How do you hold on to the side of a beta sheet? The site we are looking at, on an AsnC family transcriptional regulator, is a set of strands and neighbouring loops where aliphatic and aromatic side chains lie among acids and amides. A partner has to match that uneven shape, and it has to compensate any polar group that it takes away from water.

Here is the target: MADAIVLITTQADKVSEAAKKIVEIPGVKDVYSVAGDVDLVAIVSADDFDDLSTIIPDGIAKVPGVAGTQTLMAFRTYSREDDLAAFDLGGD

And here is our starting design, a helical minibinder of 78 residues: SSLSEELRALVREAQRLVRENEDELKKLGGDFIDAAYKLVDILADIAGADDEDSEEAVERRRAGVPIARAFLRIMRAQ

Predicted starting complex, target first:
């Protein structure tokens, strides 16, 4: 299961039209109209991380009226002690 | 209201998690931490409008709770 929040900017007169199309994309659970620096917030849940690339860049980002997206997704942390390099995510 | 109290509590927890884990979150990338602060600011604005009785304000507060809960779930999984 993969969860993400997508912050969405739209063309000024396309917020409602975009929201209606975005909420119909499989994997998008909810779409909220917000005020501030972005226009919409989408809650996304998928079976695995590969599905997020279908939902977000191939789906949400291509909806007419969507001008940009920023995605907050969970990255799995490697807290098991089988690889000490997992604590240095920069590969250093 | 209890909805407003719940949202404020969730926003305070969201702000605390970002503040206390800022160095770890920055390792995920500048775009991630920027988006995290941006979302927390949106939620804080929704929570701060709690005295408004307009249908829009009530609906935004109702939406704020699931957004805040999703944010906390994502942050705790990092």
């Amino acid at each position: 299961m993969a969860d993400a929040i997508v912050l969405i900017t739209t063309q000024a007169d396309k917020v409602s039209e975009a929201a209606k199309k975005i909420v119909e994309i499989p994997g998008v659970k909810d779409v909220y109209s917000v005020a501030g620096d972005v226009d919409l917030v989408a809650i996304v849940s998928a079976d695995d991380f590969d599905d997020l690339s279908t939902i977000i860049p191939d789906g949400i980002a291509k909806v007419p009226g969507v001008a940009g997206t920023q995605t907050l997704m969970a990255f799995r942390t490697y807290s098991r002690e089988d690889d000490l390099a997992a604590f240095d995510l920069g590969g250093d | 209201s209890s909805l407003s109290e719940e949202l404020r509590a969730l926003v305070r927890e969201a702000q605390r998690l970002v503040r206390e884990n800022e160095d770890e979150l920055k390792k995920l990338g500048g775009d991630f931490i920027d988006a995290a602060y941006k979302l927390v600011d949106i939620l804080a604005d929704i929570a701060g409008a709690d005295d408004e009785d307009s249908e829009e304000a009530v609906e935004r507060r109702r939406a704020g709770v699931p957004i805040a809960r999703a944010f906390l779930r994502i942050m705790r999984a990092q």

The binder meets the target with its second and third helices, the loop leading into helix 2, and its tail. Each variant is made from the best design so far, the incumbent, and its swaps carry forward only if it beats that design. Every structure and every change in binding you will meet is computed, and none is measured.

We begin with L39W, on helix 2, where the binder's leucine nestles against Ile5, Leu7 and Leu72 of the target. What L39W does to predicted binding is weaken it drastically, so we keep the leucine. The variant cannot be placed on the target with confidence, which leaves no new contacts to inspect. My inference is that tryptophan is too bulky for the space between helix and sheet.

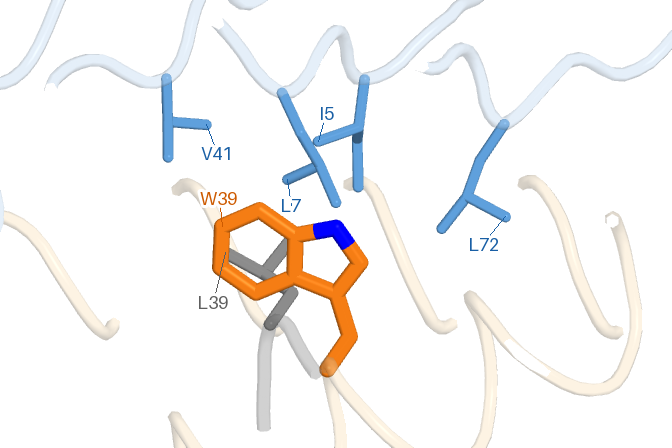
Here is L39W, with the old side chain in gray, the new one in orange, and the target's Ile5, Leu7, Val41 and Leu72 in blue. The close-ups each come from a single predicted structure, whose polar contacts are dashed; the discussion ignores those that don't recur across predictions.

One turn back along the helix, A35P replaces an alanine that lies against the target's Gln70 and Leu72. Computed for A35P: essentially unaltered binding. Proline touches the same residues, although the binder's Phe32 loses touch with target Phe75. Proline usually disturbs a helix, and may be tolerated here because it comes early in this one.

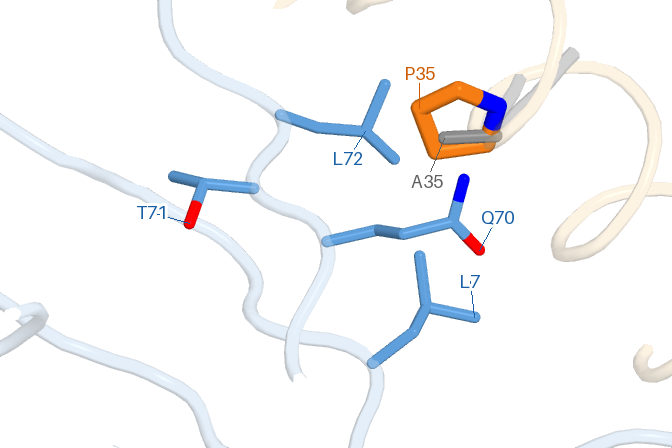
A35P is shown with the target's Leu7, Gln70, Thr71 and Leu72.

Next door, D34E lengthens an acid that hydrogen-bonds to the target's Gln70. Relative to the incumbent, D34E is predicted to bind about the same. The glutamate only grazes Gln70, and the hydrogen bond is gone. Perhaps that bond is worth little because water can satisfy both partners about as well.

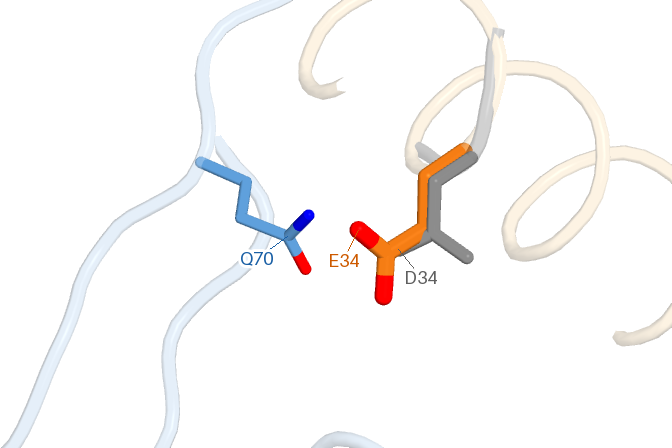
D34E appears beside the target's Gln70.

Over on helix 3, A63W puts a large ring in place of an alanine resting on the target's Tyr32. Carrying A63W, the binder forms a modelled interaction that roughly matches the incumbent's. Tryptophan also rests on Tyr32, but the binder's Pro66 no longer does, so we may simply have traded one contact for another.

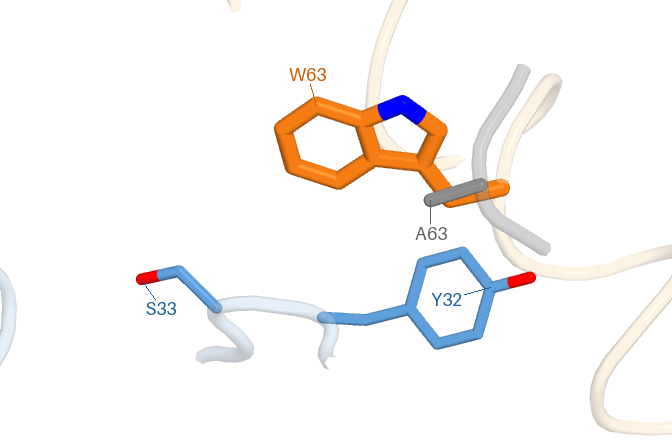
A63W is drawn with the target's Tyr32 and Ser33.

Now consider K38N. This helix 2 lysine lies along the target's Leu7 and Asp37 and hydrogen-bonds to its Gln70. What K38N does to computed binding is leave it much as it is. Asparagine keeps only the Leu7 contact, which suggests that the lysine's polar interactions bring little net benefit.

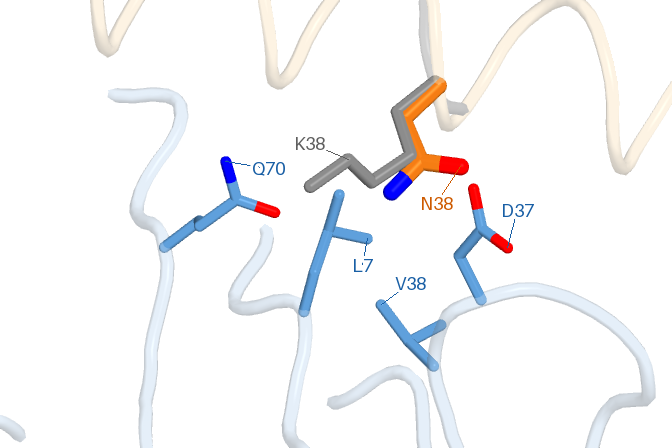
K38N is shown among the target's Leu7, Asp37, Val38 and Gln70.

With A63I we return to the binder's alanine over target Tyr32. The computed result is binding that hardly changes. Isoleucine leans on the tyrosine, as alanine and tryptophan do. When such different sizes fare alike, I suspect an open edge of the interface, with room to spare and little to bury.

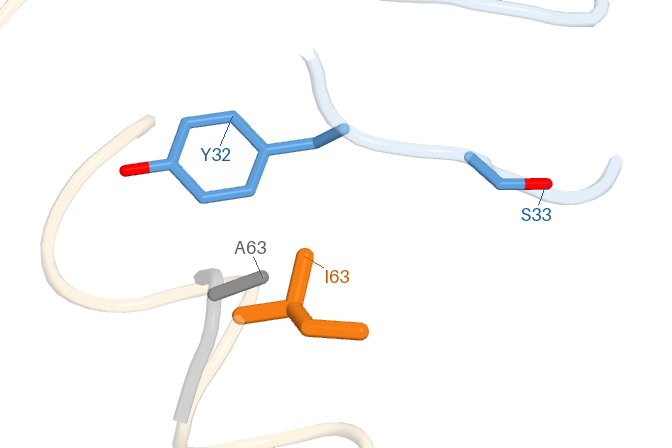
A63I appears with the target's Tyr32 and Ser33.

Further along helix 3, R73K alters the arginine that forms a salt bridge with the target's Asp3. Set against the incumbent, R73K is expected to bind about equally well. Lysine makes the same bridge, so arginine's particular shape seems unnecessary. Our incumbent is still the starting design.

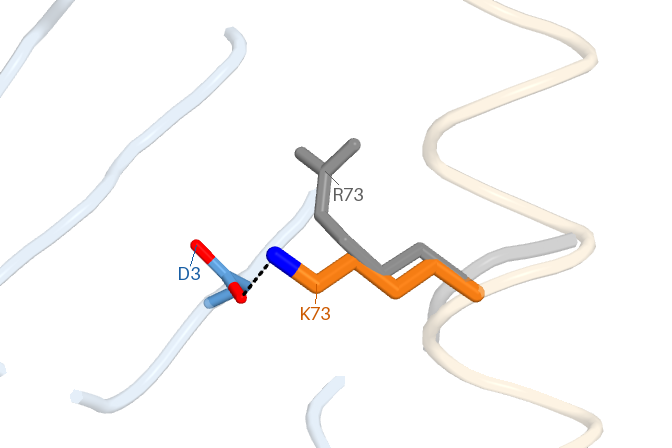
R73K is drawn next to the target's Asp3.

G29P takes us into the loop before helix 2, to a glycine with no lasting contact with the target. With this swap, the binder's predicted interaction is stronger than the incumbent's, and we carry G29P forward. The proline settles against the target's Phe75. Its ring offers nonpolar surface to that aromatic side chain, and it also restricts the backbone, which may lower the cost of ordering the loop. Either effect could explain the gain.

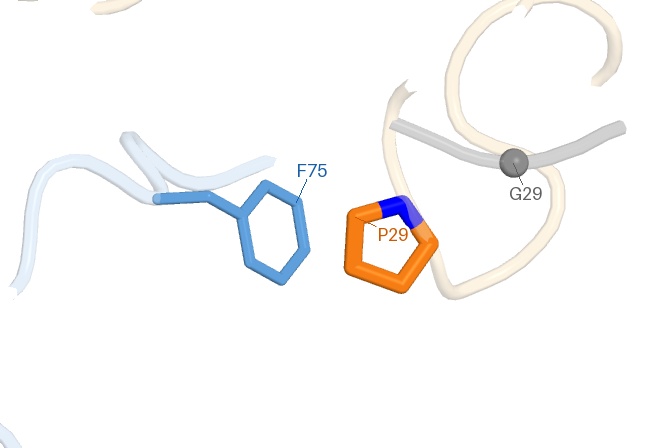
G29P is shown with the target's Phe75, the old binder laid onto the new pose.

Back on helix 2, A36S adds a hydroxyl to an alanine that just brushes the target's Leu72. What this does to modelled binding is next to nothing, and alanine stays. Serine's contact is equally faint, presumably too faint for the added polarity to matter.

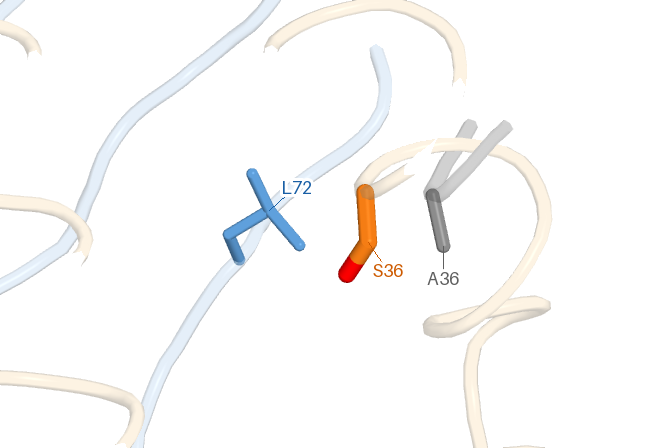
A36S appears near the target's Leu72.

K38T revisits the binder's lysine, which in this incumbent touches the target's Leu7 and Gln70 and hydrogen-bonds to the latter. Computed for K38T: about the same binding. Threonine retains Leu7 alone, and the binder's Asp34 also loses its bond to Gln70. That strengthens the inference that hydrogen bonds to this glutamine are dispensable.

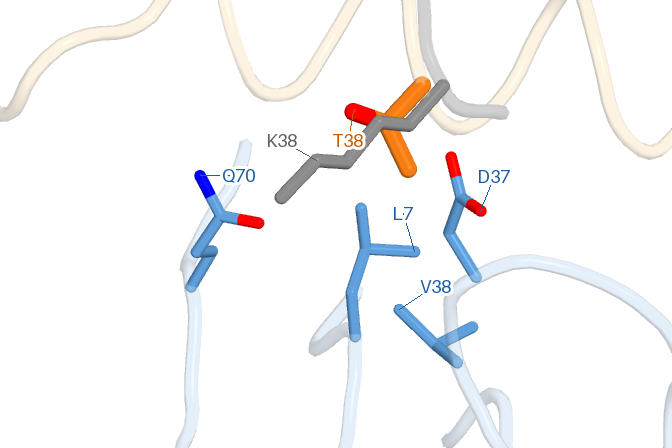
K38T is drawn with the target's Leu7, Asp37, Val38 and Gln70.

Now two swaps arrive together, I42Y and Q78D. The binder's Ile42, on helix 2, sits against target Val34. Its terminal Gln78 touches target Ala74, hydrogen-bonds to the backbone of Met73 and Phe75, and has a backbone hydrogen bond to Arg76. Relative to the incumbent, the pair is predicted to bind worse, and both are dropped.

Tyrosine reaches the target's Val34 and Ala35, while aspartate keeps only the Arg76 bond. Other contacts shift as well. The binder's Leu25 meets target Phe75, and its Ile74 gains contact with Ala74 and a backbone bond to Phe75, but its Pro29 leaves Phe75 and its Lys38 leaves Leu7. The loss of the glutamine's bonds is a plausible cause, though we cannot separate it from the tyrosine's bulk.

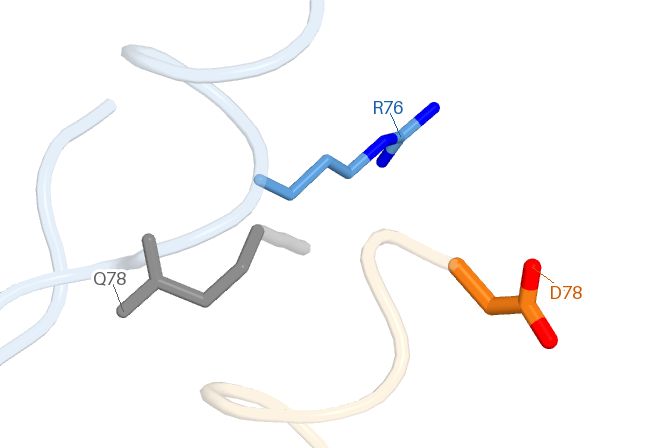
Q78D is shown with the target's Arg76, the old binder laid onto the new pose.

Another pair, L39Y and A70L, involves both contact helices. The binder's Leu39 faces the target's Ile5, Leu7 and Leu72, and its Ala70 faces Ile5 and Ile43. Carrying both swaps, the binder has a far weaker computed interaction than the incumbent, and neither is kept. No reliable bound arrangement emerges, so contacts cannot tell us why. Crowding by an aromatic ring would agree with L39W, but the larger residue at binder position 70 may share the blame.

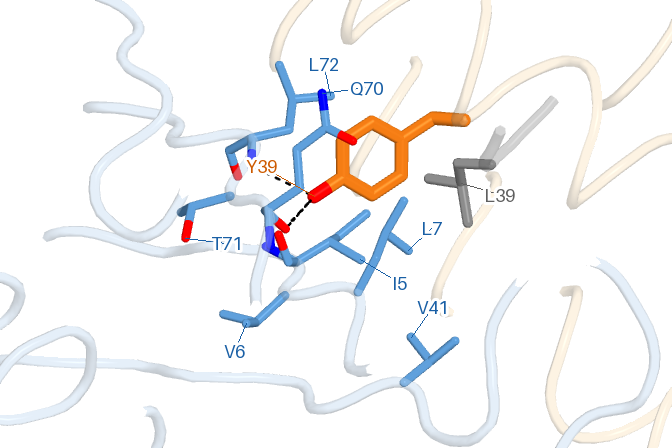
L39Y is drawn with target residues including Ile5, Leu7, Val41 and Leu72.

Take F32M together with Q78F. The binder's Phe32, early in helix 2, touches the target's Leu72 and Phe75, while its Gln78 holds the target loop from Met73 to Arg76. What these swaps do to predicted binding is weaken it, so the incumbent stands. Methionine touches Leu72 and Met73 but misses Phe75, and the new phenylalanine merely skims Met73, without hydrogen bonds. The binder's Pro29 also comes off Phe75, although its Ile42 and Ile74 pick up target Val38 and Ala74, respectively. A looser hold around Phe75 may be the cost, and either swap could be responsible.

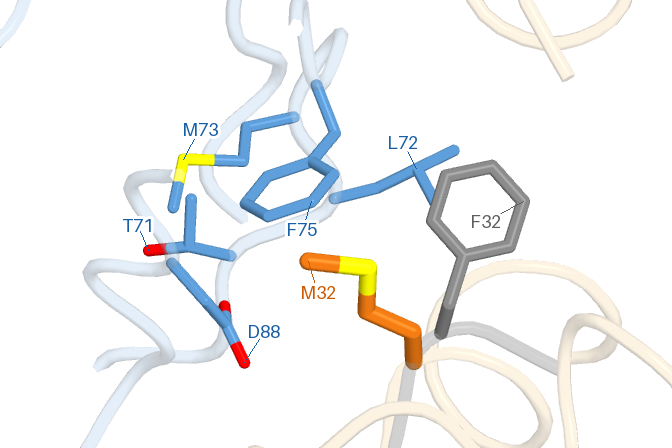
F32M appears with target residues including Leu72, Met73 and Phe75.

Next come I46M and A70V. The binder's Ile46, on helix 2, has no consistent partner, and its Ala70 lies over the target's Ile5 and Ile43. Computed for this pair: tighter binding, so both join G29P in the incumbent. Methionine makes glancing contact with target Val34, and valine sits on Ile5. The contacts alone hardly explain the gain. Valine may fill the space over the sheet more snugly, or methionine may extend the nonpolar patch, but no variant isolates either.

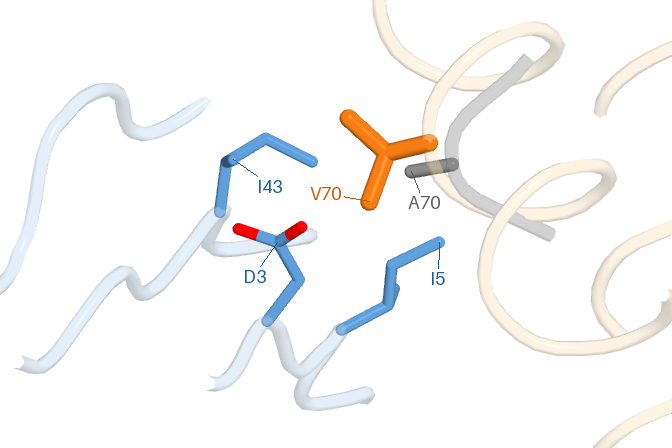
A70V is shown with the target's Asp3, Ile5 and Ile43.

P66H replaces a helix 3 proline that now only brushes the target's Tyr32. Relative to the incumbent, P66H is expected to bind better, and it is carried forward. Histidine lies against Tyr32 and hydrogen-bonds to target Asp30, while the binder's Leu39 loses contact with Leu7. An imidazole probably suits this spot because it offers a flat face to the tyrosine and a donor to the acid. Removing proline may also steady the helix.

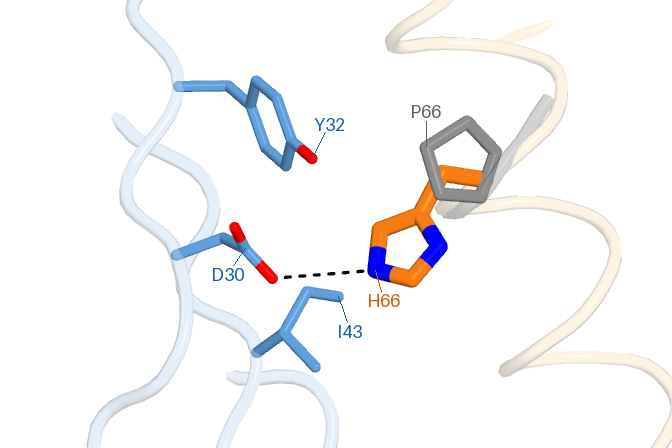
P66H is drawn with the target's Asp30, Tyr32 and Ile43.

I74M changes a helix 3 isoleucine surrounded by the target's Asp3, Ala4, Ile5, Leu72 and Met73. Carrying I74M, the binder forms a weaker modelled interaction than the incumbent, so isoleucine stays. Methionine keeps most of those neighbours, exchanging Asp3 for target Ala74, which does not obviously account for the loss. Possibly the compact, branched side chain fits better and has less freedom to give up.

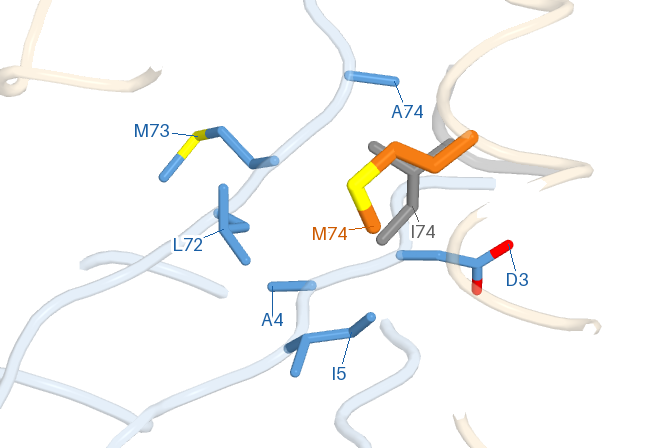
I74M appears among the target's Asp3, Ala4, Ile5, Leu72, Met73 and Ala74.

Beside it, R73A removes the binder's charge from the salt bridge with target Asp3. What R73A does to predicted binding is leave it about where it is, and arginine remains. Alanine makes no stable contact, and the binder's Ile74 also parts from Asp3. Taken with R73K, this suggests that the bridge earns roughly what it costs to pull its charges out of water.

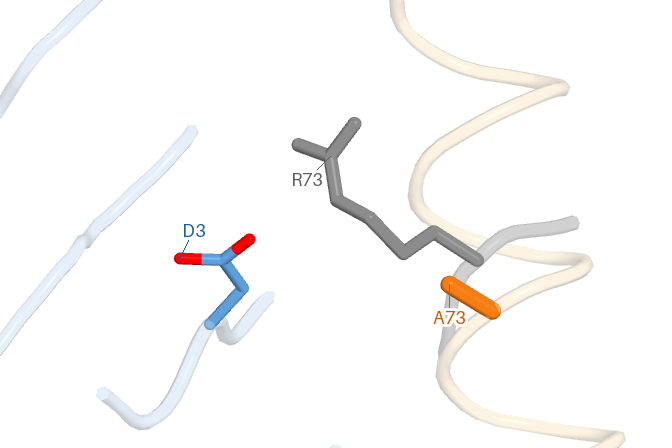
R73A is shown beside the target's Asp3.

The best design overall therefore carries G29P, I46M, P66H and A70V. Its interface is modelled with confidence, and it is predicted to bind far better than the starting design.

Here is its sequence: SSLSEELRALVREAQRLVRENEDELKKLPGDFIDAAYKLVDILADMAGADDEDSEEAVERRRAGVHIARVFLRIMRAQ

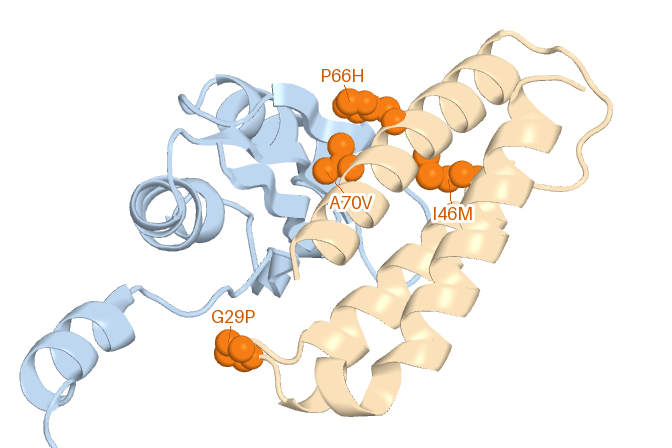
The whole final complex has the target in pale blue and the binder in pale orange, with orange spheres marking the side chains that differ from the start.

So what does this target want? The predictions favor a closely fitted nonpolar core over its Ile5 and Leu72, with leucine at binder position 39 and isoleucine at 74, flanked in the model by the binder's Phe32, Ile67 and Phe71. They favor valine at 70 and methionine at 46, taken as a pair. Around that core, they favor proline at 29 against the target's Phe75, and histidine at 66 beside the target's Tyr32 and Asp30. Glutamine at 78, bonding to the target's loop backbone, looks worth keeping, although it is only ever replaced alongside another swap.

The predictions are largely indifferent to the swaps tried at binder positions 34, 35, 36, 38, 63 and 73, even when a hydrogen bond or salt bridge disappears. They advise against methionine at 74, against the paired swaps that disturb the hold on the target's Phe75, and above all against a bulky aromatic ring at binder position 39, where leucine appears to fill the available space.